Mutating a nanobody against an HMA domain-containing protein

The target is an HMA domain-containing protein from Bacillaceae.

Target sequence, possibly one domain of the protein: MEDAVIVIKNMQNQADADRVMGALEDVWGVLQVQVDLSQNRARLTFDNRMAQLQDFERKLLDNGYEVASGSMEQ

Starting nanobody, numbered sequentially along the chain: QVQLVESGGGSVQAGGSLRLSCVASGDILSIKMVGWFRQAPGKEREGVAALRLRSGTTYYADSVKGRFTVSLDNAKNTVYLQMNSLKPEDTALYYCAAKIIILLSTTTSIAYFYWGQGTQVTVSA

Folding the sequences together gives this model.
């Protein structure tokens, strides 16, 4: 089980936060999603046997969100 | 509660095809996503393909894109995984799984998985 943080540059309001949460929930192997709109961050818990950080980053990019190297806080 | 039963595994030569089936029963209206994981001997379990029930949107691991197709037959509550152009590295125990989402708060959700027993796929060179 791993934790990671992703910084989302273009998350402006609660509608964006809801979309980000939904997009991350759609990563097949995710275990927990926490979205912090005030810090432009999402915190993830996942089983690295079932998902990788790249799966979450791709999901956000596919939904039109720009991500930063937030994984450095892992 | 959700029960999942897989079938369709077997042995095939490289380049061949197999279709896996997963029949779901129980509280199936609560399921957000259904799909497949696999685990090869000595390796970590990895996600293969999934389908979001509300929209029908599909998701694939990069290693299987263009070769595998996940689909749903609502009338039979059955999820399929069509596996084409099989490679020896696709050899694994394939699990059907159903995911639900539990909201802990307005900012936090967790995923819960129901698992099938697995069906073996073996691809020989």
């Amino acid at each position: 089980m791993e934790d990671a943080v992703i910084v989302i540059k273009n998350m402006q309001n609660q509608a964006d936060a809801d979309r980000v949460m939904g997009a991350l929930e759609d990563v097949w192997g995710v275990l927990q999603v926490q979205v912090d709109l005030s810090q432009n961050r999402a915190r993830l818990t996942f089983d690295n046997r079932m998902a990788q950080l790249q799966d979450f980053e791709r999901k956000l990019l596919d939904n039109g969100y720009e991500v930063a190297s937030g994984s450095m806080e892992q | 509660q959700v029960q999942l039963v897989e079938s369709g595994g077997g042995s095939v030569q490289a380049g061949g095809s197999l279709r896996l089936s997963c029949v779901a029963s129980g509280d199936i209206l609560s399921i957000k996503m259904v799909g497949w994981f696999r685990q090869a001997p000595g390796k970590e379990r990895e996600g293969v393909a999934a389908l979001r029930l509300r929209s029908g949107t599909t998701y694939y691991a990069d290693s299987v894109k263009g070769r595998f197709t996940v689909s749903l037959d609502n009338a039979k509550n059955t999820v399929y995984l069509q596996m084409n152009s099989l490679k020896p590295e696709d050899t694994a125990l394939y699990y059907c799984a159903a995911k639900i989402i539990i909201l802990l708060s307005t900012t936090t959700s967790i995923a819960y998985f129901y698992w099938g027993q697995g069906t073996q796929v073996t691809v020989s060179a």

All structures and binding changes described here are computational predictions, not experimental observations.

Q: Round 1 tries I101K/T106P/I110V on the starting design, our first parent. What is your best estimate: does it strengthen, weaken or preserve binding?

A: Weakens it greatly, by this estimate. In CDR3, Lys101 adds a salt bridge to target Glu25, Val110 lies against target Gln32 as isoleucine did, and Pro106, like threonine, only grazes target Met21. Framework Glu44 also gains a salt bridge to target Arg49. These contacts do not explain the loss.

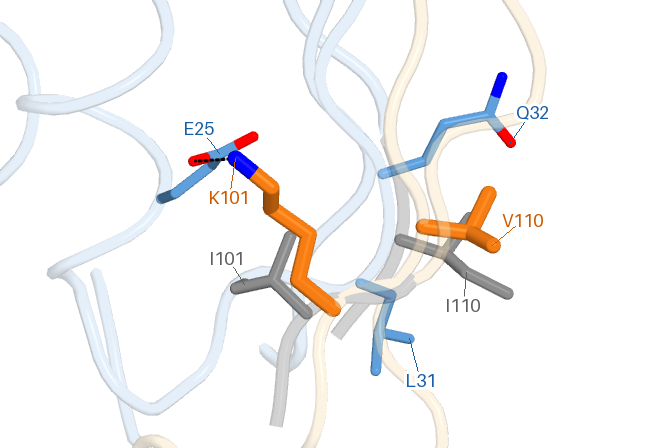
I110V and I101K near target Glu25, Leu31 and Gln32, with old side chains gray, new ones orange and target residues blue. The close-ups each come from a single predicted structure, whose polar contacts are dashed; the discussion ignores those that don't recur across predictions.

Q: What does K99E do to affinity in round 2?

A: Sharply reduces predicted affinity. The parent's Lys99, in CDR3, hydrogen bonds to the backbone of target Glu25 and Val27 and rests against Trp28. Glutamate cannot donate those bonds, which may matter in this parent, and the mutant has no reliable modelled placement.

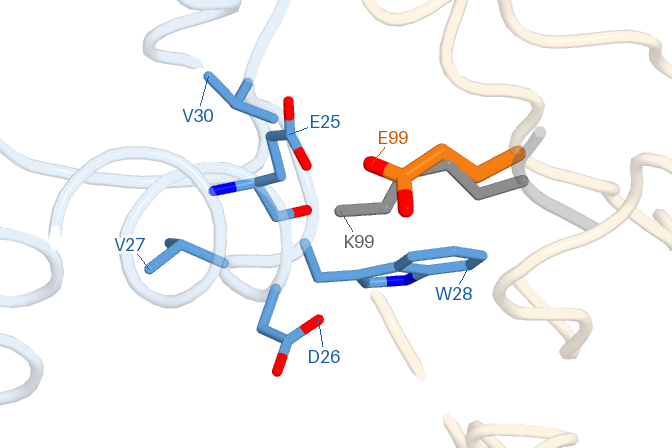
K99E beside target Glu25, Val27 and Trp28.

Q: For round 3, consider M33F/K99E/L103R. Does it raise, lower or preserve binding?

A: Raises predicted binding, and this becomes the parent. In CDR1, Phe33 keeps methionine's contacts with target Asp26 and Trp28 and adds Val27. Where CDR3's Leu103 had no lasting contact, arginine lies against target Met21 and forms a salt bridge with Glu25. Binder Glu99 only brushes target Trp28 and Val30. The nanobody shifts, and its Glu44 pairs with target Arg49. Broader packing and a new positive charge by the acidic helix may outweigh the loss of lysine, but no single mutation can take the credit.

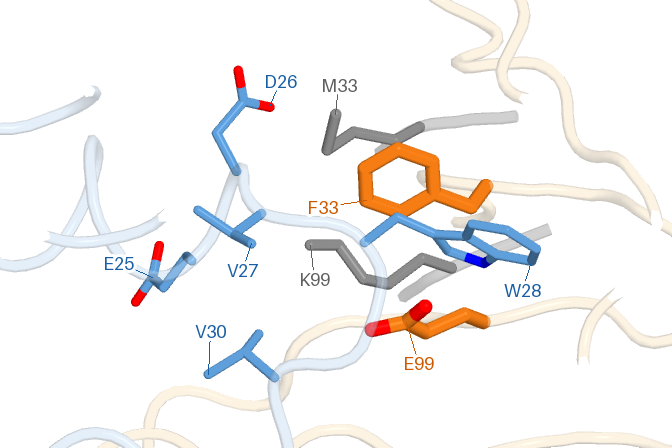
M33F and K99E beside target Asp26, Val27 and Trp28.

Q: In round 4, would you estimate that T106P strengthens, weakens or preserves binding?

A: Weakens it greatly, by this estimate. The binder's Thr106 skims target Gln14, Asp18 and Met21. Proline gains a backbone hydrogen bond to that glutamine, but binder Glu44 loses its bridge to target Arg49, and binder Tyr59 leaves target Trp28. Proline restricts the backbone, so its effect may depend on the surrounding sequence.

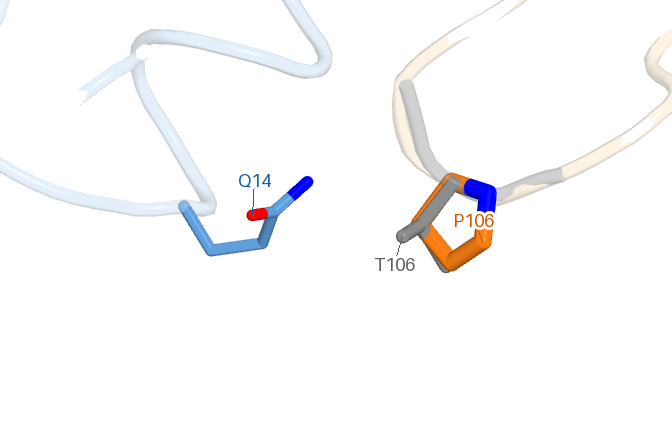
T106P beside target Gln14.

Q: Please excuse the basic question, but what does I101K do to affinity in round 5?

A: Raises predicted affinity, and the mutation is carried forward. Like isoleucine, Lys101 rests against target Glu25, but it also hydrogen bonds to the backbone of target Val30. Binder Lys32 and Ser109 gain contacts with target Glu25 and Met21, respectively. Lysine probably suits this acidic site because its carbon chain preserves packing while its positive tip donates a bond.

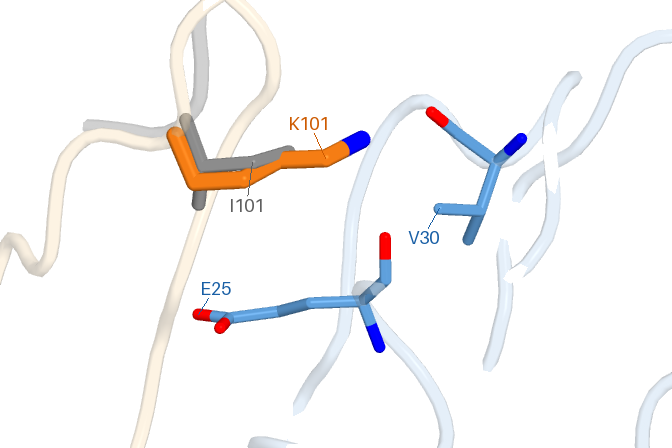
I101K with target Glu25 and Val30.

Q: Consider F33H/K101I for round 6. Does it raise, lower or preserve binding?

A: Lowers predicted binding by a wide margin. His33 hydrogen bonds to the backbone of target Asp26 but loses phenylalanine's contact with Val27. Ile101 gives up the contacts gained in round 5, although binder Phe113 now reaches target Trp28. Undoing a helpful mutation probably explains some of the loss, leaving histidine's share uncertain.

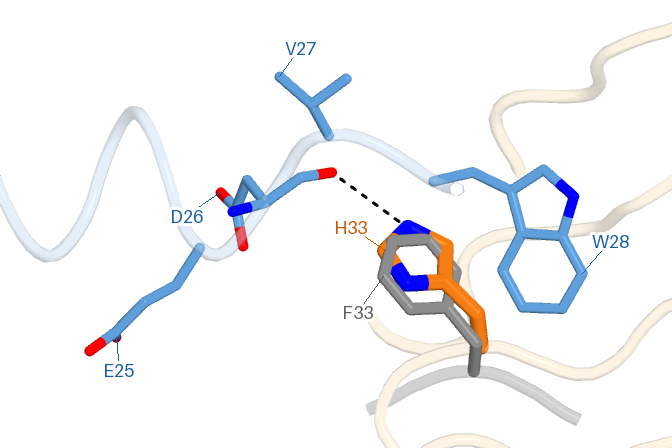
F33H beside target Asp26, Val27 and Trp28.

Q: Could you estimate whether S55D/T106P, in round 7, strengthens, weakens or preserves binding?

A: Weakens it severely, by this estimate. In the parent, CDR2's Ser55 has no persistent target contact and Thr106 has only glancing ones. The mutant cannot be placed with confidence, so there are no new contacts to interpret. Round 4 makes proline a suspect without clearing the aspartate.

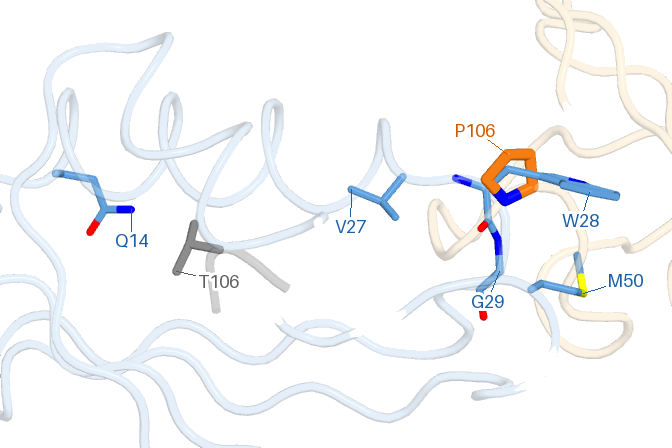
T106P overlaid on the parent's pose, with target Gln14, Trp28 and Met50.

Q: What does R52N/T106P/T107S do to affinity in round 8?

A: Leaves predicted affinity about the same, and the parent stays. In CDR2, Asn52 replaces arginine's salt bridge to target Asp26 with a hydrogen bond. Ser107 keeps the backbone bond to target Val35, and Pro106 makes only faint contact. Binder Tyr59 gains a bond to the backbone of target Asp26, while binder Lys101 loses its bond to target Val30. Why proline is tolerated in this combination is unclear.

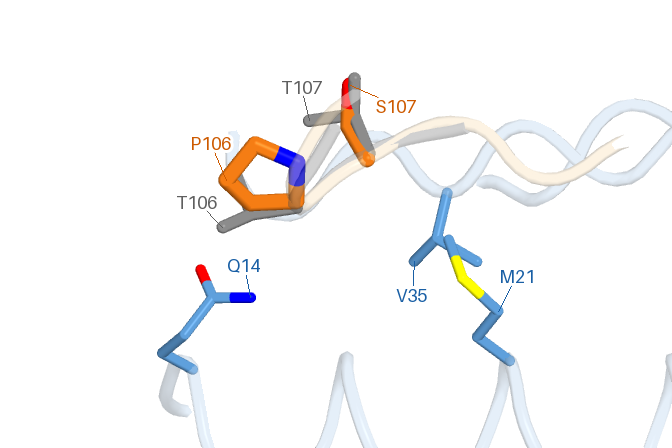
T107S and T106P near target Gln14, Met21 and Val35.

Q: For round 9, consider R52Y. Does it raise, lower or preserve binding?

A: Lowers predicted binding. Tyr52 offers target Asp26 a hydrogen bond in place of arginine's packing and salt bridge, and binder Lys32 loses contact with the same aspartate. A bulky, rigid ring may fit this spot less well than a flexible chain.

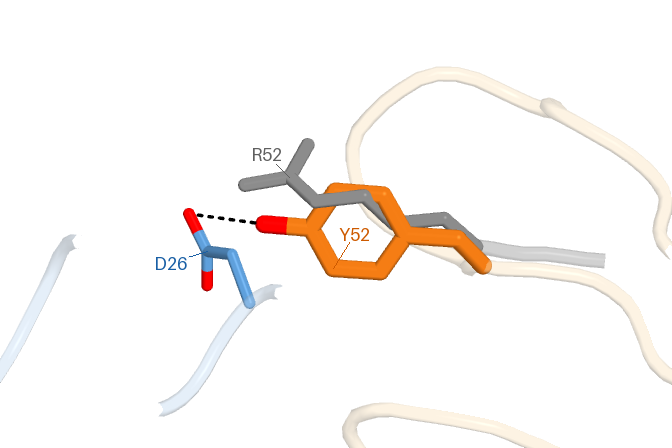
R52Y beside target Asp26.

Q: What is your estimate for I110V in round 10: stronger, weaker or preserved binding?

A: Preserved, by this estimate, and the parent is unchanged. Val110 sits against Gln32 on the target's strand just as isoleucine does, so the extra carbon appears dispensable.

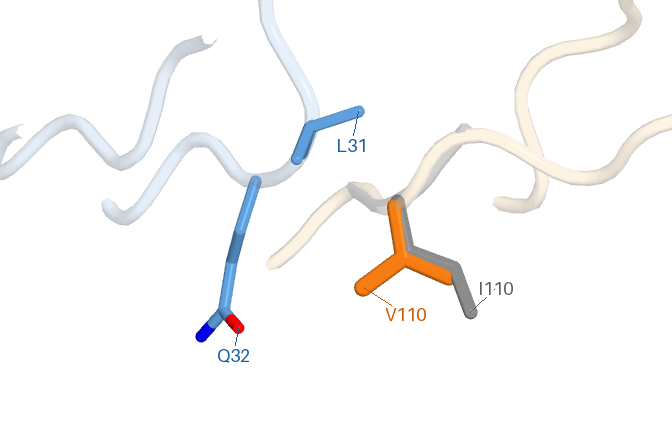
I110V with target Leu31 and Gln32.

Q: What does R52N alone do to affinity in round 11?

A: Leaves predicted affinity essentially alone, and it is not adopted. Asn52 hydrogen bonds to target Asp26, while binder Lys32 slips away from target Glu25. The arginine's salt bridge seems replaceable, which suggests that tyrosine's difficulty lies in its shape more than its lack of charge.

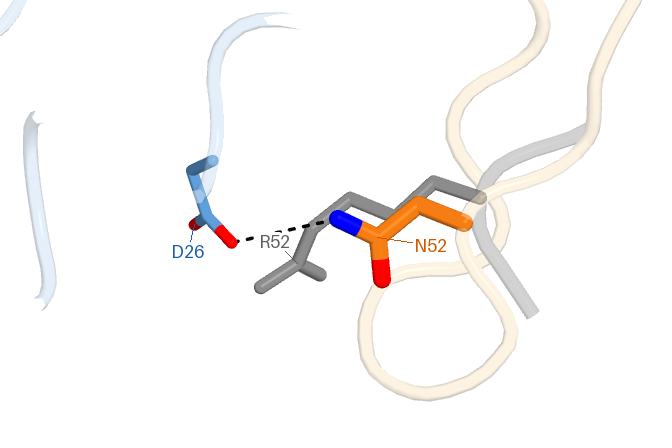
R52N beside target Asp26.

Q: Consider E99D/T107Q in round 12. Does it raise, lower or preserve binding?

A: Lowers predicted binding. The shorter Asp99 still brushes target Trp28 but no longer Val30, and Gln107 keeps the backbone bond to target Val35. Binder Lys32 loses target Glu25 and Asp26, and binder Lys101 loses its bond to target Val30. These indirect losses may contribute, and either mutation could cause them.

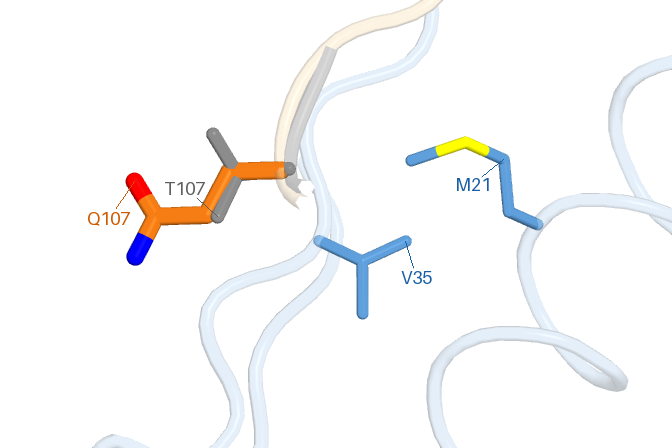
T107Q with target Met21 and Val35.

Q: Round 13 applies T106P to the current parent. Would you expect it to strengthen, weaken or preserve binding?

A: Weakens it greatly, by this estimate. Thr106's light contacts with target Gln14, Asp18 and Met21 give way to a complex too uncertain to interpret. With round 4, this shows that a residue with little contact is not necessarily free to change.

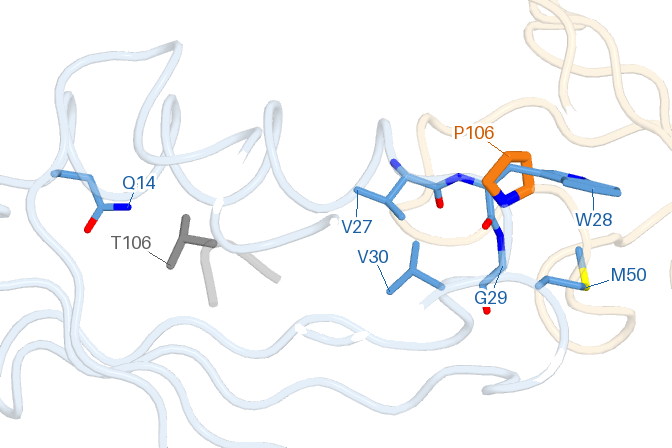
T106P superimposed on the parent's pose, with target Gln14, Trp28 and Val30.

Q: What does A50Y/F113P do to affinity in round 14?

A: Reduces predicted affinity steeply. In the parent, CDR2's Ala50 touches target Trp28 and CDR3's Phe113 touches target Leu31. No dependable binding arrangement emerges for the mutant. Tyrosine may crowd the tryptophan, and proline may cost hydrophobic contact or bend the loop, but the effects cannot be separated.

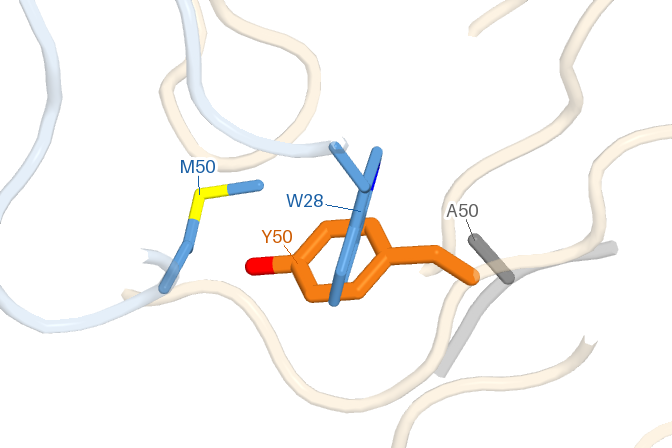
A50Y overlaid on the parent's pose, with target Trp28 and Met50.

Q: For round 15, consider R52N/T107S. Does it raise, lower or preserve binding?

A: Preserves predicted binding, and the parent stays. Asn52 again trades the salt bridge with target Asp26 for a hydrogen bond, and Ser107 holds target Val35 through the backbone. Both positions keep their partners, which plausibly explains the tolerance.

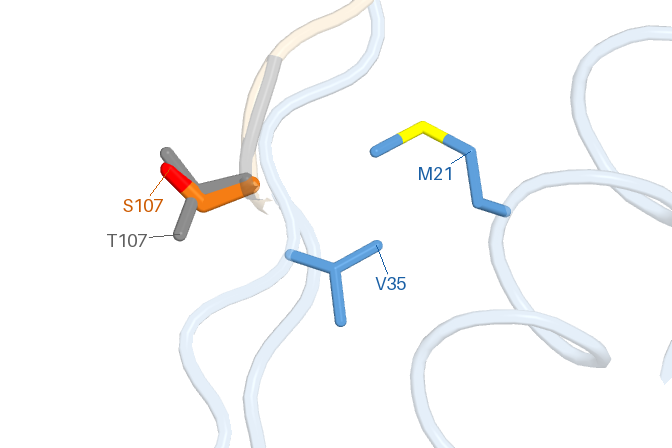
T107S near target Met21 and Val35.

Q: Could you estimate whether T107S alone strengthens, weakens or preserves binding in round 16?

A: Preserves it, by this estimate, without replacing the parent. The bond from binder position 107 to target Val35 joins backbone to backbone, so threonine's methyl group probably adds little.

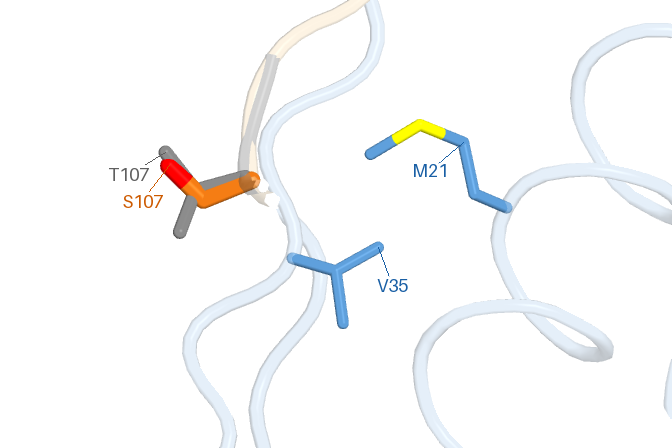
T107S with target Met21 and Val35.

Q: Another basic question: what does F33Y do to affinity in round 17?

A: Greatly reduces predicted affinity. Tyr33 stays against target Trp28 and hydrogen bonds to the backbone of Asp26, but loses phenylalanine's packing with Asp26 and Val27. Histidine made a similar exchange in round 6. The site seems to prefer a snug nonpolar ring to an added polar bond.

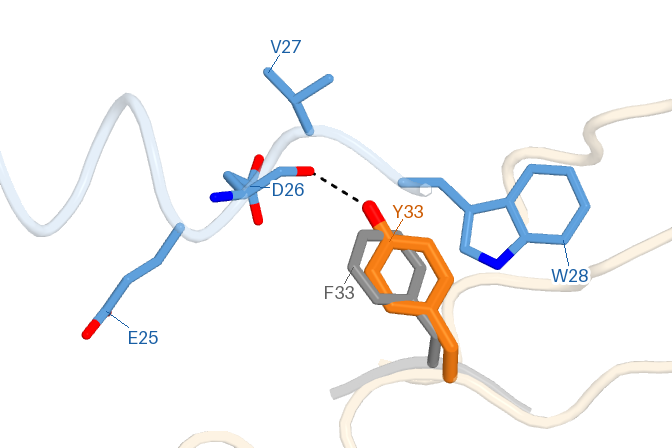
F33Y beside target Asp26, Val27 and Trp28.

Q: Consider S109T for round 18. Does it raise, lower or preserve binding?

A: Lowers predicted binding drastically. CDR3's Ser109 nestles against Met21 and Glu25 on the target's helix, hydrogen bonds to that glutamate, and pairs its backbone with target Val33. The mutant yields no trustworthy placement. Threonine keeps the hydroxyl, so the likely trouble is too little room for its methyl group.

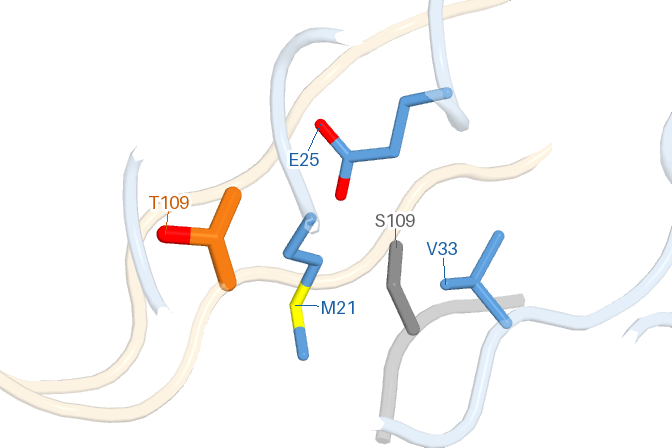
S109T overlaid on the parent's pose, with target Met21, Glu25 and Val33.

Q: What is your best estimate for V34L/I110V in round 19: stronger, weaker or preserved binding?

A: Stronger, by this estimate, and both mutations are kept. Neither valine nor leucine at CDR1 position 34 makes sustained target contact. Val110 still meets target Gln32, and framework Phe37 loses target Trp28. Since I110V alone is neutral in this parent, Leu34 probably helps, by itself or with Val110. The contacts do not explain how, though it might adjust the nanobody's internal packing.

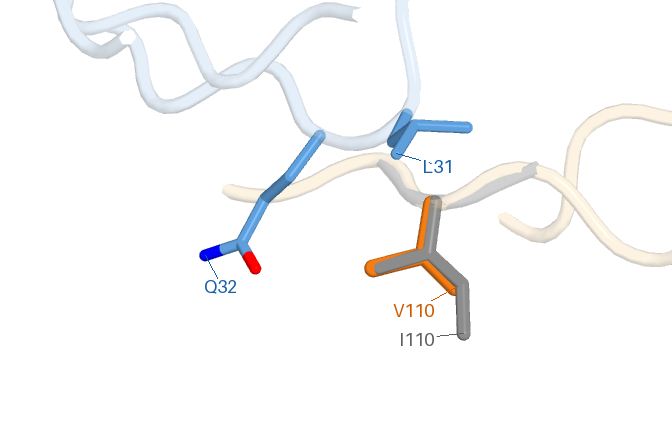
I110V beside target Leu31 and Gln32.

The best design carries M33F/V34L/K99E/I101K/L103R/I110V, from rounds 3, 5 and 19. It is predicted to bind far better than the start, with a confidently modelled interface.

Final sequence: QVQLVESGGGSVQAGGSLRLSCVASGDILSIKFLGWFRQAPGKEREGVAALRLRSGTTYYADSVKGRFTVSLDNAKNTVYLQMNSLKPEDTALYYCAAEIKIRLSTTTSVAYFYWGQGTQVTVSA

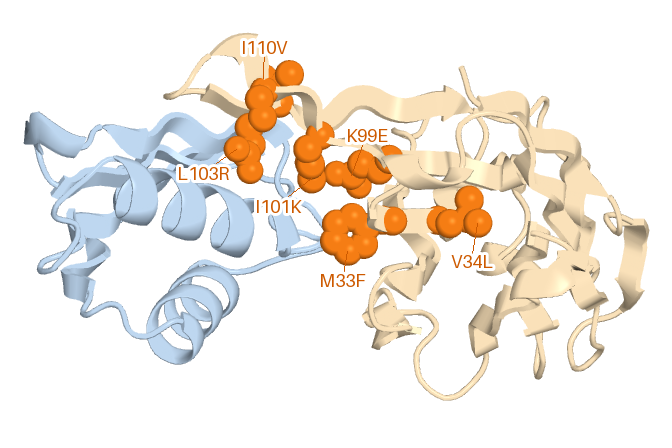
The whole final complex, with the target pale blue, the binder pale orange and side chains that differ from the start as orange spheres.

The predictions favor a binder that meets the target's acidic Glu25 and Asp26 with long, positive side chains, here Lys32, Arg52, Lys101 and Arg103, although asparagine serves about as well at 52. Around target Val27 and Trp28, they favor a nonpolar ring at binder position 33, with binder Ala50 and Tyr59 also lining the tryptophan. Framework Phe37 and Glu44 extend the interface to target Met50 and Arg49.

They also favor a CDR3 that pairs along the target's strand, with binder positions 107, 109 and 111 making backbone bonds to target Val35, Val33 and Leu31. Position 107 accepts threonine or serine and 110 accepts isoleucine or valine, while 109 is best left as a small serine. The binder changes to avoid are tyrosine at 33 or 52, threonine at 109 and, in most backgrounds tried, proline at 106. F33H/K101I, E99D/T107Q and A50Y/F113P are disfavored as pairs. Finally, the predictions favor judging each mutation in context, since K99E is costly alone yet belongs to the best design.